Nanobody substitutions at the surface of a Lysobacter cupin

Target, a Lysobacter cupin (possibly one domain of the protein): MSATVLRGAGYTAERAWGSTVVATFGDIEASVHWTDAGYPWHVNDGDELFVVLAGTVDMHWRRPGDPVQVATLEAGDLWSGKAGIEHRAVPRGQARVLVMETPFADTLVDAG

Starting nanobody: EVQLVESGGGLVQAGGSLRLSCVASGITDTNYAMAWYRQPPGNERDWVATIYRDRTKYADSVKGRFTVSRDNAKNTLYLQMNSLEPEDTATYYCWDKGYPIWGQGTLVTVSS

Predicted complex (target, then binder):
Amino acid sequence: MSATVLRGAGYTAERAWGSTVVATFGDIEASVHWTDAGYPWHVNDGDELFVVLAGTVDMHWRRPGDPVQVATLEAGDLWSGKAGIEHRAVPRGQARVLVMETPFADTLVDAG
Amino acid sequence: EVQLVESGGGLVQAGGSLRLSCVASGITDTNYAMAWYRQPPGNERDWVATIYRDRTKYADSVKGRFTVSRDNAKNTLYLQMNSLEPEDTATYYCWDKGYPIWGQGTLVTVSS
């Protein structure tokens, strides 16, 4: 029952995609992640908001069966993915991101 | 280093039960989701169940028959499998969402 400050651009974790929850809104968790490695292709059963706090992230996404789309995200850029969109985030070096999603939503998929 | 070791597989008749275990070592942060996947002979790995904190989610094909649980004090993930069917025959793997590592798997064979 207080306020806290997390300096997201400097956040680190003991392994890639390590995170800490910074807020909860009903079933949605907002968490800050650190990573230096790509995440495998996966799909969420809910929407996801992905915000780059520091570094550069190549976001790859597709509807099942469609060609892959790619966008390079810099600090301050946001990616908004609807439920069912397959995606894979790949940092260039280290990145820190804020993710808002239901916390157990994702399922790995085969490489497309 | 993080290691995942699955156990508890074996041969069981249809309608029977098995309890699988996955011991995770080298993990000091249990705030990561963990999951069970299975790979039927000659097929791709399929998602089975995920647990994150006190929340669980299941593939439709196993709902009501399988239960995933976690003992953080023992750093162990469990899968209780009831009402087994021949279609459940597969090598079962545990997986740590925060780092793309797989255990060696444990074979479950369900005979008719």
């Amino acid at each position: 029952m207080s306020a806290t400050v997390l300096r997201g651009a400097g956040y680190t974790a003991e392994r890639a995609w390590g995170s800490t929850v910074v807020a909860t809104f009903g079933d949605i968790e907002a968490s800050v992640h650190w990573t230096d490695a790509g995440y495998p292709w996966h799909v969420n059963d809910g929407d996801e908001l992905f915000v780059v706090l520091a570094g550069t992230v190549d976001m790859h996404w597709r509807r099942p069966g469609d060609p892959v789309q790619v966008a390079t995200l810099e600090a301050g850029d946001l990616w908004s993915g609807k439920a069912g969109i397959e995606h894979r985030a790949v940092p260039r070096g280290q990145a820190r991101v804020l993710v808002m999603e239901t916390p157990f939503a994702d399922t790995l998929v085969d490489a497309g | 280093e993080v290691q995942l070791v699955e156990s508890g597989g074996g041969l069981v008749q249809a309608g029977g039960s098995l309890r699988l275990s996955c011991v995770a070592s080298g993990i000091t942060d249990t705030n990561y989701a963990m999951a069970w996947y299975r790979q039927p002979p000659g097929n791709e790995r399929d998602w089975v169940a995920t647990i994150y904190r006190d929340r669980t989610k299941y593939a439709d094909s196993v709902k009501g028959r399988f239960t995933v649980s976690r003992d953080n004090a023992k750093n162990t993930l469990y899968l209780q499998m009831n009402s087994l069917e021949p279609e459940d025959t597969a090598t079962y793997y545990c997986w740590d969402k925060g780092y793309p590592i797989w255990g060696q798997g444990t074979l479950v064979t369900v005979s008719s």

The nanobody initially covers the target's Phe104 loop and the strand bearing Leu108, with further contacts around Arg15, Glu29 and Tyr39. All structures and binding outcomes here come from computation, and none has been measured. Numbering is sequential along each chain, without an antibody scheme. Substituted residues always belong to the binder, and the residues they contact belong to the target. Each variant is built on and compared with the incumbent, the best design so far.

1. Problem: In CDR2, Thr56 grazes Phe104, while Trp95 in CDR3 packs against Pro40 and Leu108. What does Thr56→Tyr/Trp95→His do? Solution: It is predicted to impair binding, and no reliable pose emerges. The smaller, more polar histidine may cover those nonpolar residues poorly, though Tyr56 could also contribute.

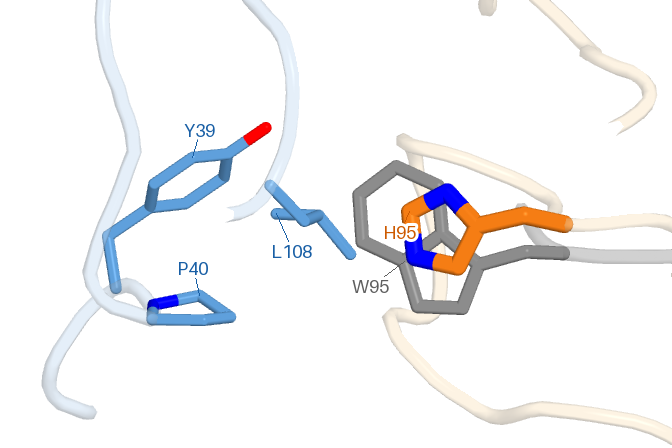
Trp95→His near target Tyr39, Pro40 and Leu108, with the old side chain gray, the new one orange and target residues blue. Dashes in these pictures mark polar contacts in a single prediction; the description keeps to bonds found in a majority of the models.

2. Problem: In CDR2, Thr50 brushes Phe104 and Arg53 forms a salt bridge with Glu29. How does Thr50→Asn/Arg53→Lys fare? Solution: Predicted binding is essentially unchanged, so the incumbent stays. Asn50 hydrogen-bonds to the Phe104 backbone while Lys53 scarcely reaches Glu29, perhaps an even trade.

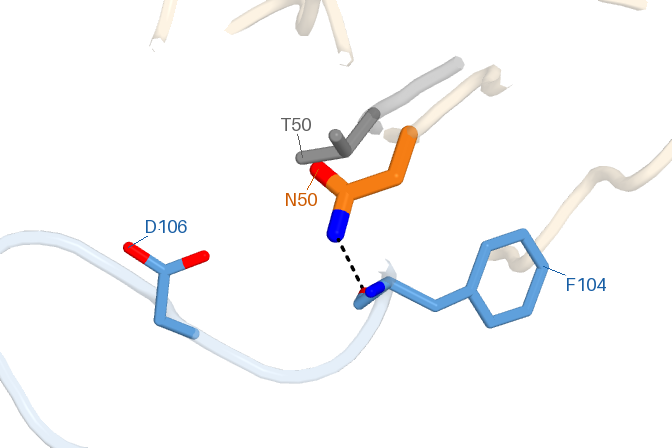
Thr50→Asn near target Phe104 and Asp106.

3. Problem: Arg53 pairs with Glu29, and Gly98 in CDR3 skims Arg15 and Ala16. What follows from Arg53→Lys/Gly98→Trp? Solution: Predicted affinity holds about level, and neither substitution is kept. Lys53 retains the salt bridge, and Trp98 lies against Arg15, Trp17 and Gly18, with a backbone hydrogen bond to Arg15. Binder Tyr32 loses its packing on Gly18 and binder Asp96 its bridge to Arg15, possibly cancelling the gain.

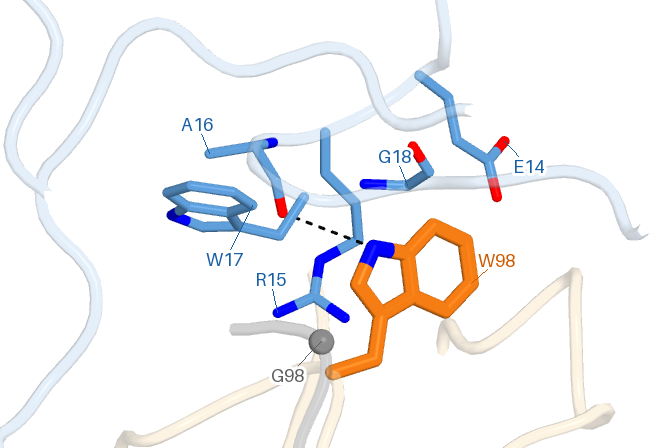
Gly98→Trp beside target Arg15, Trp17 and Gly18.

4. Problem: Tyr32 in CDR1 rests on Arg15 and Gly18, hydrogen-bonding to the latter's backbone, and Gly98 makes only glancing contact. What about Tyr32→Arg/Gly98→Gln? Solution: Predicted affinity rises, making this the incumbent. The pose shifts, and Gln98 bonds backbone to backbone with Ser19, while Arg32 has no stable partner. Binder Arg55 gains a salt bridge to Asp27, as binder Arg53 loses its own to Glu29. Pairing with the exposed Ser19 strand may favor the new placement, but neither substitution is isolated.

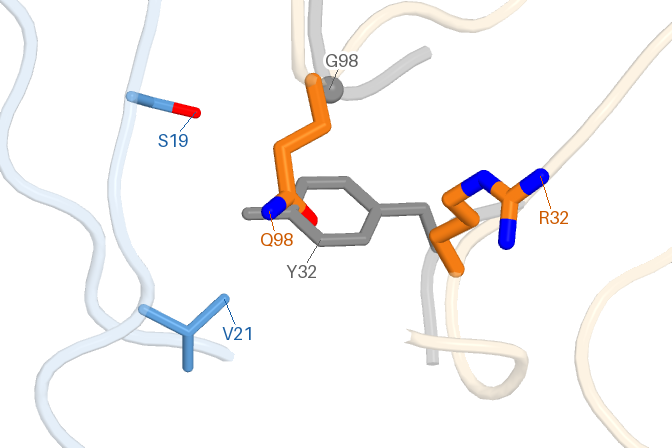
Gly98→Gln/Tyr32→Arg near target Ser19 and Val21, with the old binder overlaid on the new pose.

5. Problem: Arg55 in CDR2 pairs with Asp27 and leans on Phe104, and Trp95 covers Leu108. What is the effect of Arg55→His/Trp95→Met? Solution: Predicted binding is reduced. In a shifted pose, His55 only brushes Gly26 and Phe104, Met95 has no lasting contact, and binder Tyr37 leaves Leu108. Losing both a long cation and a broad aromatic ring probably loosens the interface.

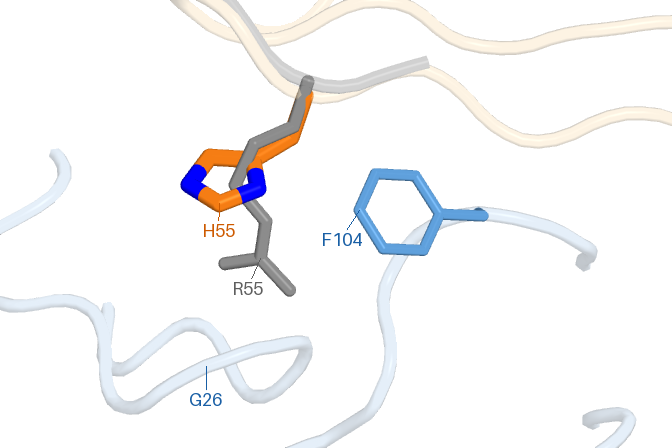
Arg55→His near target Gly26 and Phe104, with the old binder overlaid on the new pose.

6. Problem: Lys57 in CDR2 bridges to Asp45, packs against Phe104 and bonds to the Phe104 and Ala105 backbone. In CDR3, Tyr99 skims Arg15, Trp17 and Gly18, and Pro100 rests on Trp17. How does Lys57→Tyr/Tyr99→Gln/Pro100→Leu compare? Solution: Predicted affinity falls sharply, with no dependable pose. Removing lysine's charge or proline's backbone restraint could be responsible.

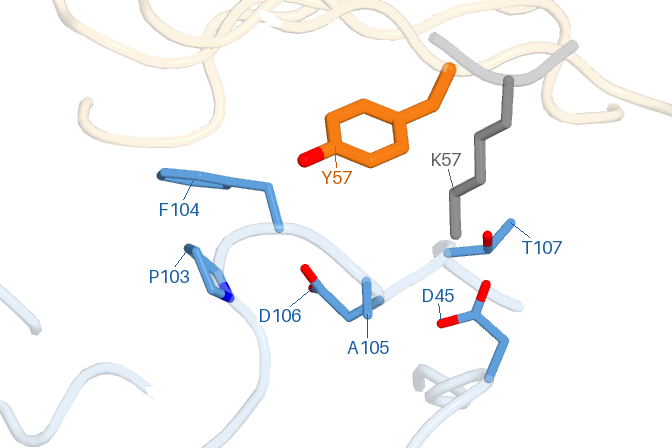
Lys57→Tyr near target Asp45, Phe104 and Ala105.

7. Problem: Tyr52 in CDR2 hydrogen-bonds to Glu29 and packs against it, Pro103 and Phe104. Thr56 grazes Phe104, and Lys97 in CDR3 bridges to Glu101 and Asp106. What does Tyr52→Ser/Thr56→Pro/Lys97→Asn do? Solution: It is predicted to impair binding severely, and the model finds no convincing pose. Serine cannot fill the tyrosine's space and proline may distort CDR2. The cost of the lost charge cannot be separated out.

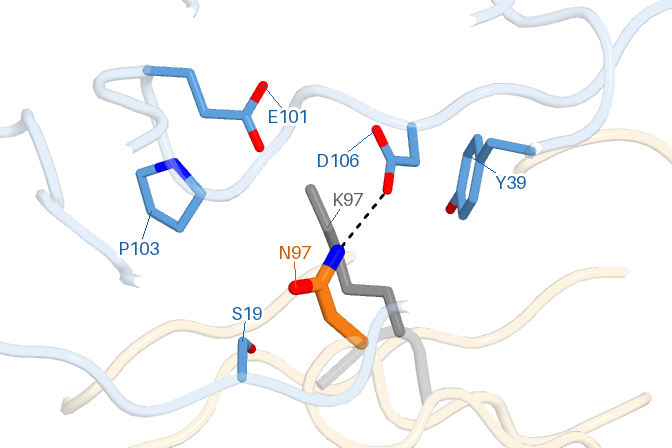
Lys97→Asn near target Tyr39, Glu101 and Asp106.

8. Problem: Asn31 in CDR1 brushes Glu29, Lys97 holds its salt bridges, and Tyr99 lies lightly near Arg15. What follows from Asn31→Ser/Lys97→Pro/Tyr99→Leu? Solution: Predicted binding is improved, and all three substitutions carry forward. Ser31 has no steady partner, Pro97 and Leu99 touch the target only lightly, and binder Ile101 now packs against Arg15. These contacts hardly explain the gain, though proline may stiffen CDR3 in a useful shape. The Lys97 bridges appear dispensable.

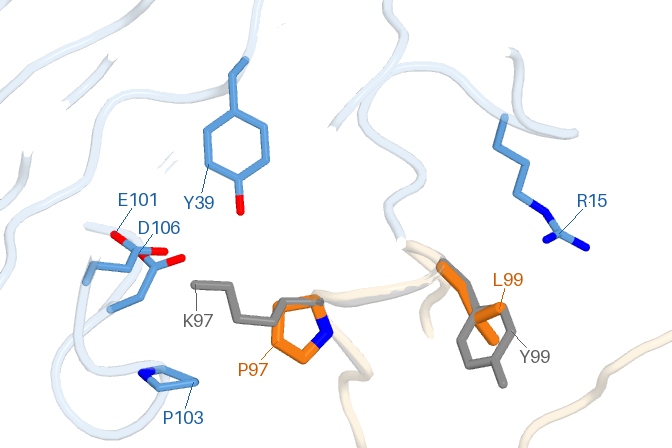
Lys97→Pro/Tyr99→Leu near target Arg15, Glu101 and Asp106.

9. Problem: In CDR1, Thr30 has no regular contact and Ala33 sits against Pro103. How does Thr30→Ile/Ala33→Arg fare? Solution: Predicted affinity rises, giving a new incumbent. Arg33 bridges to Glu101, bonds to the Thr102 and Pro103 backbone and packs against Ala105. Ile30 stays clear of the target, and binder Lys57 loses its bridge to Asp45. Arginine's branched, charged tip suits a carboxylate beside backbone carbonyls, a plausible but not isolated cause.

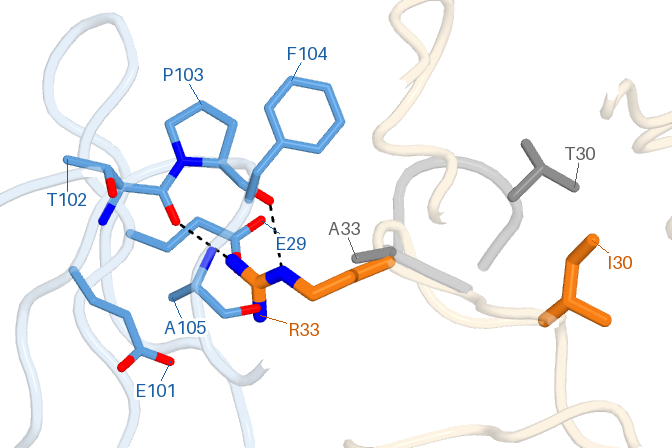
Ala33→Arg/Thr30→Ile near target Glu101, Thr102, Pro103 and Ala105.

10. Problem: Arg33 engages Glu101 and the adjoining loop, Pro100 rests on Trp17, and binder Ile101 on Arg15. What about Arg33→Ser/Pro100→Ile/Ile101→Tyr? Solution: Predicted binding is greatly reduced. Ser33 holds only Pro103, Ile100 packs against Trp17 and Tyr39, and Tyr101 finds no stable partner. Binder Gln98 also loses its backbone pairing with Ser19, so both CDR1 and CDR3 probably suffer.

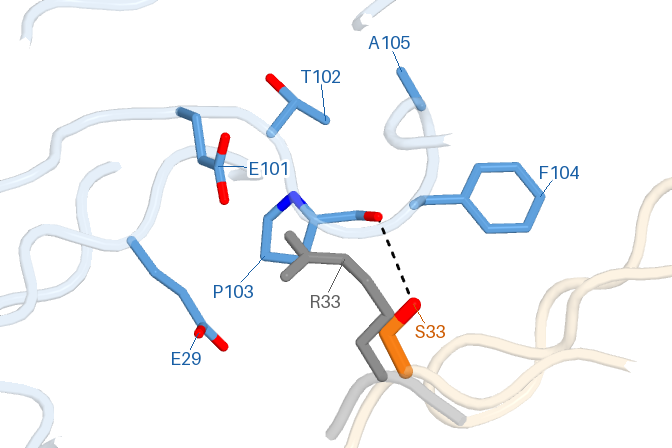
Arg33→Ser near target Glu101, Thr102 and Pro103.

11. Problem: Arg55 pairs with Asp27 and lies over Pro103 and Phe104, while Trp95 covers Leu108. What does Arg55→Tyr/Trp95→Tyr do? Solution: Predicted affinity falls steeply. Tyr55 keeps the Phe104 packing but cannot form the salt bridge, and Tyr95 merely grazes Tyr39. Binder Arg45 also releases Ala111 and Gly112, suggesting that the framework's hold on the target's tail loosens.

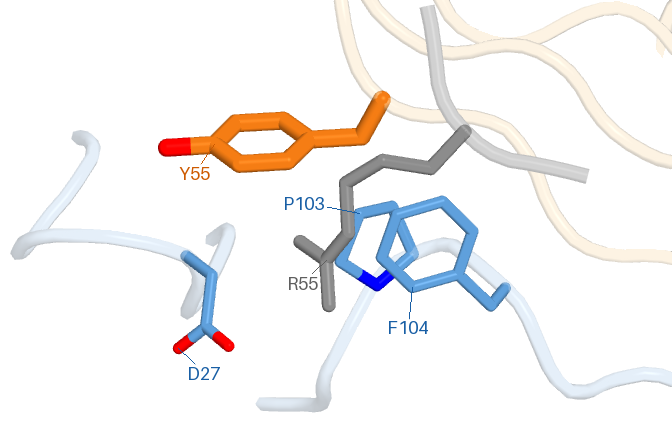
Arg55→Tyr near target Asp27, Pro103 and Phe104.

12. Problem: Thr50 now packs against Phe104, and Pro100 against Trp17. How does Thr50→Ala/Pro100→Ala compare? Solution: It is predicted to impair binding greatly, leaving no trustworthy pose. Alanine offers less surface at both positions and may leave CDR3 too flexible.

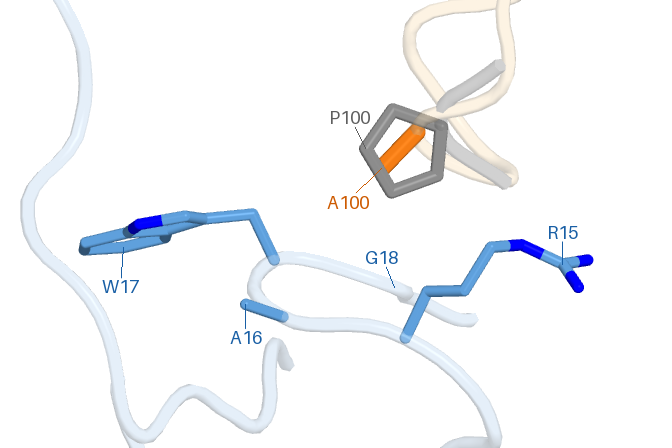
Pro100→Ala near target Arg15 and Trp17.

13. Problem: Arg33 binds Glu101 and nearby backbone, Thr50 meets Phe104, and Leu99 skims Arg15 and Gly18. What follows from Arg33→Met/Thr50→Ile/Leu99→Ile? Solution: Predicted binding is much reduced, and the pose moves. Met33 lies against Asp106, Ile50 still meets Phe104, and Ile99 brushes Arg15. The binder's bridge to Asp27 and backbone pairing with Ser19 disappear. Methionine is long but lacks arginine's charge and hydrogen-bond donors, which may unseat the binder.

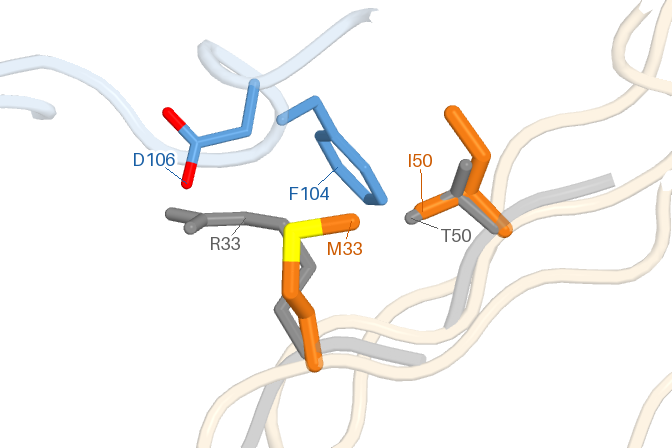
Arg33→Met/Thr50→Ile near target Phe104 and Asp106, with the old binder overlaid on the new pose.

14. Problem: Arg33 pairs with Glu101, Leu99 lightly touches Arg15 and Gly18, and Pro100 rests on Trp17. What is the effect of Arg33→Tyr/Leu99→His/Pro100→Val? Solution: Predicted affinity falls a long way. Tyr33 packs against Pro103 and bonds to the Asp106 backbone, His99 meets Arg15, and Val100 covers Trp17 and Tyr39. The added packing apparently cannot offset the missing salt bridge, the missing proline, or both.

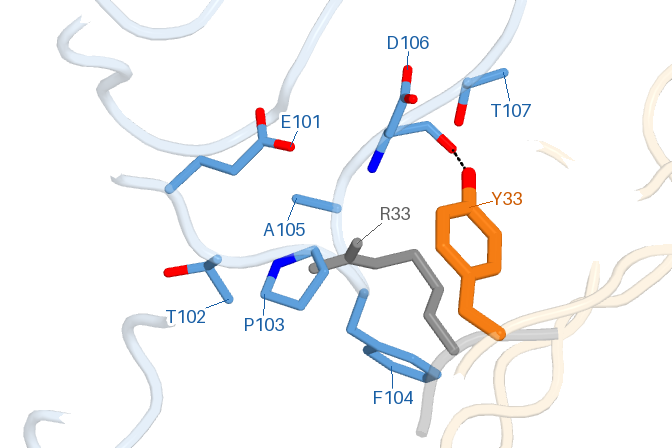
Arg33→Tyr near target Glu101, Pro103 and Asp106.

15. Problem: Thr50 packs against Phe104, which Thr56 only grazes. How does Thr50→Tyr/Thr56→Ala fare? Solution: Predicted binding is reduced. Tyr50 packs against Phe104 and Thr107 and bonds to the backbone from Ala105 to Thr107, while Ala56 still grazes Phe104. Binder Arg55 comes off Phe104, perhaps through crowding, but the contacts do not clearly explain the decline.

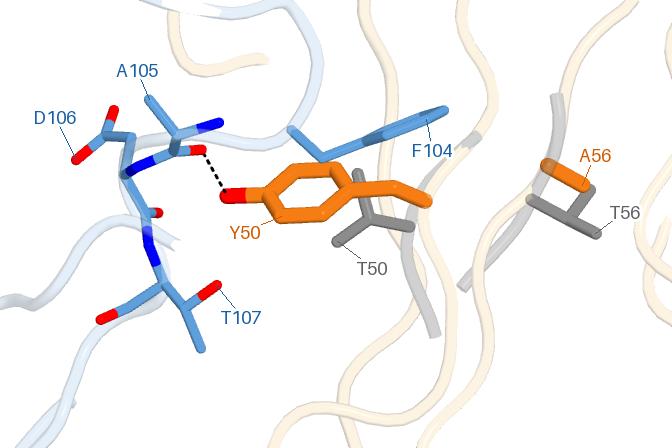
Thr50→Tyr/Thr56→Ala near target Phe104, Ala105, Asp106 and Thr107.

16. Problem: Pro97 brushes Trp17 and Asp106, and binder Ile101 lies against Arg15. What about Pro97→Glu/Ile101→Pro? Solution: This variant is predicted to impair binding heavily and yields no credible pose. Glutamate may be repelled by Asp106, and relocating a proline could reshape CDR3.

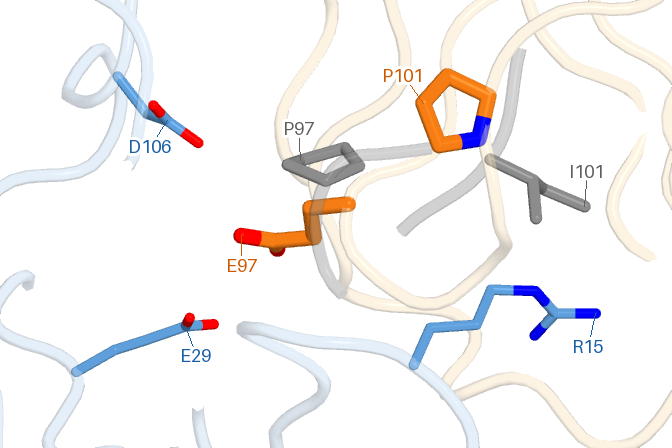
Pro97→Glu/Ile101→Pro near target Arg15, Glu29 and Asp106, with the variant overlaid on the earlier pose.

17. Problem: Arg32 by now hydrogen-bonds to Thr24 and pairs with Glu29, Arg33 pairs with Glu101, and Lys57 packs against Phe104. What does Arg32→Lys/Arg33→Lys/Lys57→Arg do? Solution: Predicted affinity falls. Lys32 has no steady partner, Lys33 bonds to the Pro103 and Ala105 backbone without the salt bridge, and Arg57 still meets Phe104. Every charge is preserved, so arginine's reach and multiple donors probably matter in CDR1.

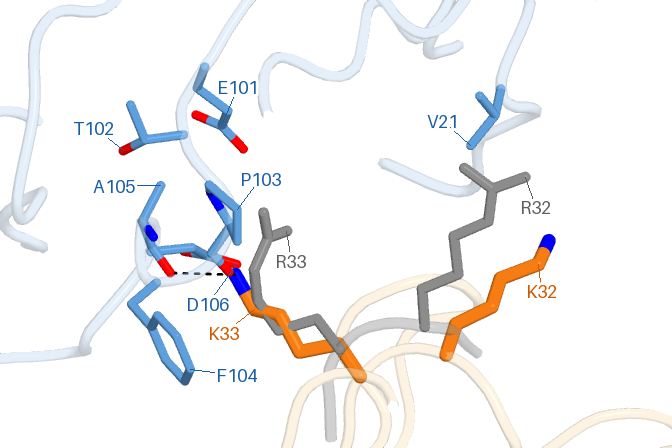
Arg33→Lys/Arg32→Lys near target Glu101, Pro103 and Ala105.

18. Problem: Arg32 holds Thr24 and Glu29, while Tyr52 bonds to Glu29 and packs against it, Pro103 and Phe104. How does Arg32→Phe/Tyr52→His compare? Solution: Predicted binding is sharply reduced. The pose shifts, with Phe32 against target His33, and His52 retains the Glu29 bond and Pro103 packing but loses Phe104. Removing a cation and shrinking the ring likely weakens the hold on this acidic and nonpolar patch.

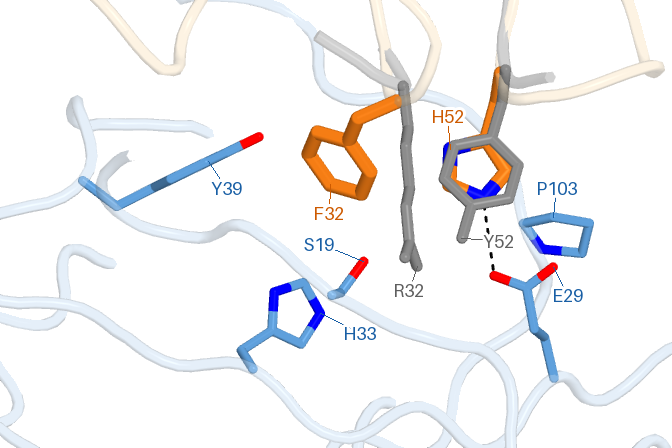
Tyr52→His/Arg32→Phe near target Glu29, His33 and Pro103, with the old binder overlaid on the new pose.

19. Problem: Lys57 packs against Phe104, and Pro100 against Trp17. What follows from Lys57→Gly/Pro100→Ala? Solution: Predicted affinity falls markedly. Gly57 scarcely touches Phe104, whereas Ala100 still meets Trp17. Lost cover over Phe104 and greater flexibility in both loops are plausible causes.

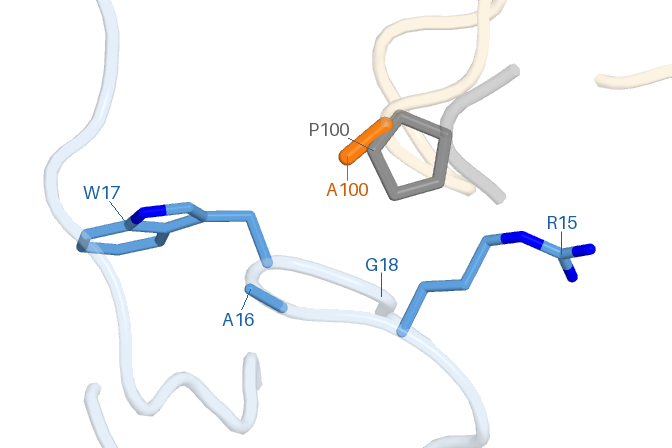
Pro100→Ala beside target Arg15, Ala16, Trp17 and Gly18.

The best design is variant 9, which carries Thr30→Ile/Asn31→Ser/Tyr32→Arg/Ala33→Arg/Lys97→Pro/Gly98→Gln/Tyr99→Leu. Its interface is confidently modelled, and its predicted binding is greatly improved over the start.

Final nanobody: EVQLVESGGGLVQAGGSLRLSCVASGITDISRRMAWYRQPPGNERDWVATIYRDRTKYADSVKGRFTVSRDNAKNTLYLQMNSLEPEDTATYYCWDPQLPIWGQGTLVTVSS

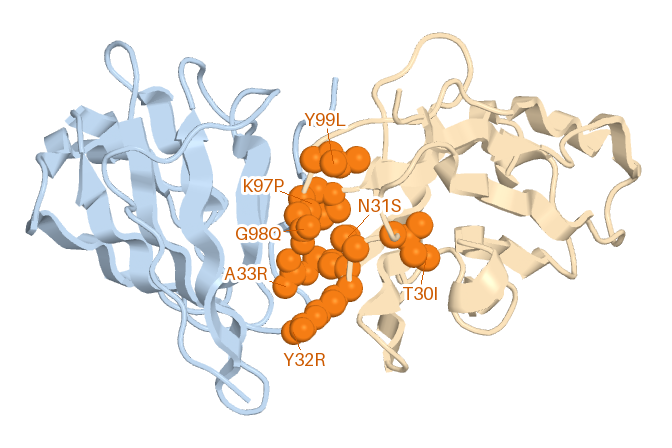
The whole final complex, with the target pale blue, the binder pale orange and side chains that differ from the start as orange spheres.

Against this target, the predictions favor arginine at binder positions 32, 33 and 55, facing the target's Glu29, Glu101 and Asp27, with Arg33 also bonding to loop backbone. They favor surrounding target Phe104 with the binder's compact Thr50, aromatic Tyr52 and the long side chains of Arg55 and Lys57. Target Leu108 is best covered by aromatics, namely binder Trp95, Tyr37 and Trp102. In CDR3, the favored arrangement has Pro97, the Gln98 backbone paired with target Ser19, Pro100 on target Trp17, and Ile101 on target Arg15.

The predictions argue against replacing those arginines, even with lysine at 32 and 33, against shrinking Tyr52 or Trp95, and against an acid near target Asp106 at position 97. Every variant lacking Pro100 has much lower predicted affinity even when Trp17 packing survives, which hints that loop shape matters as well as contact. Because substitutions always come in groups, these preferences remain inferences.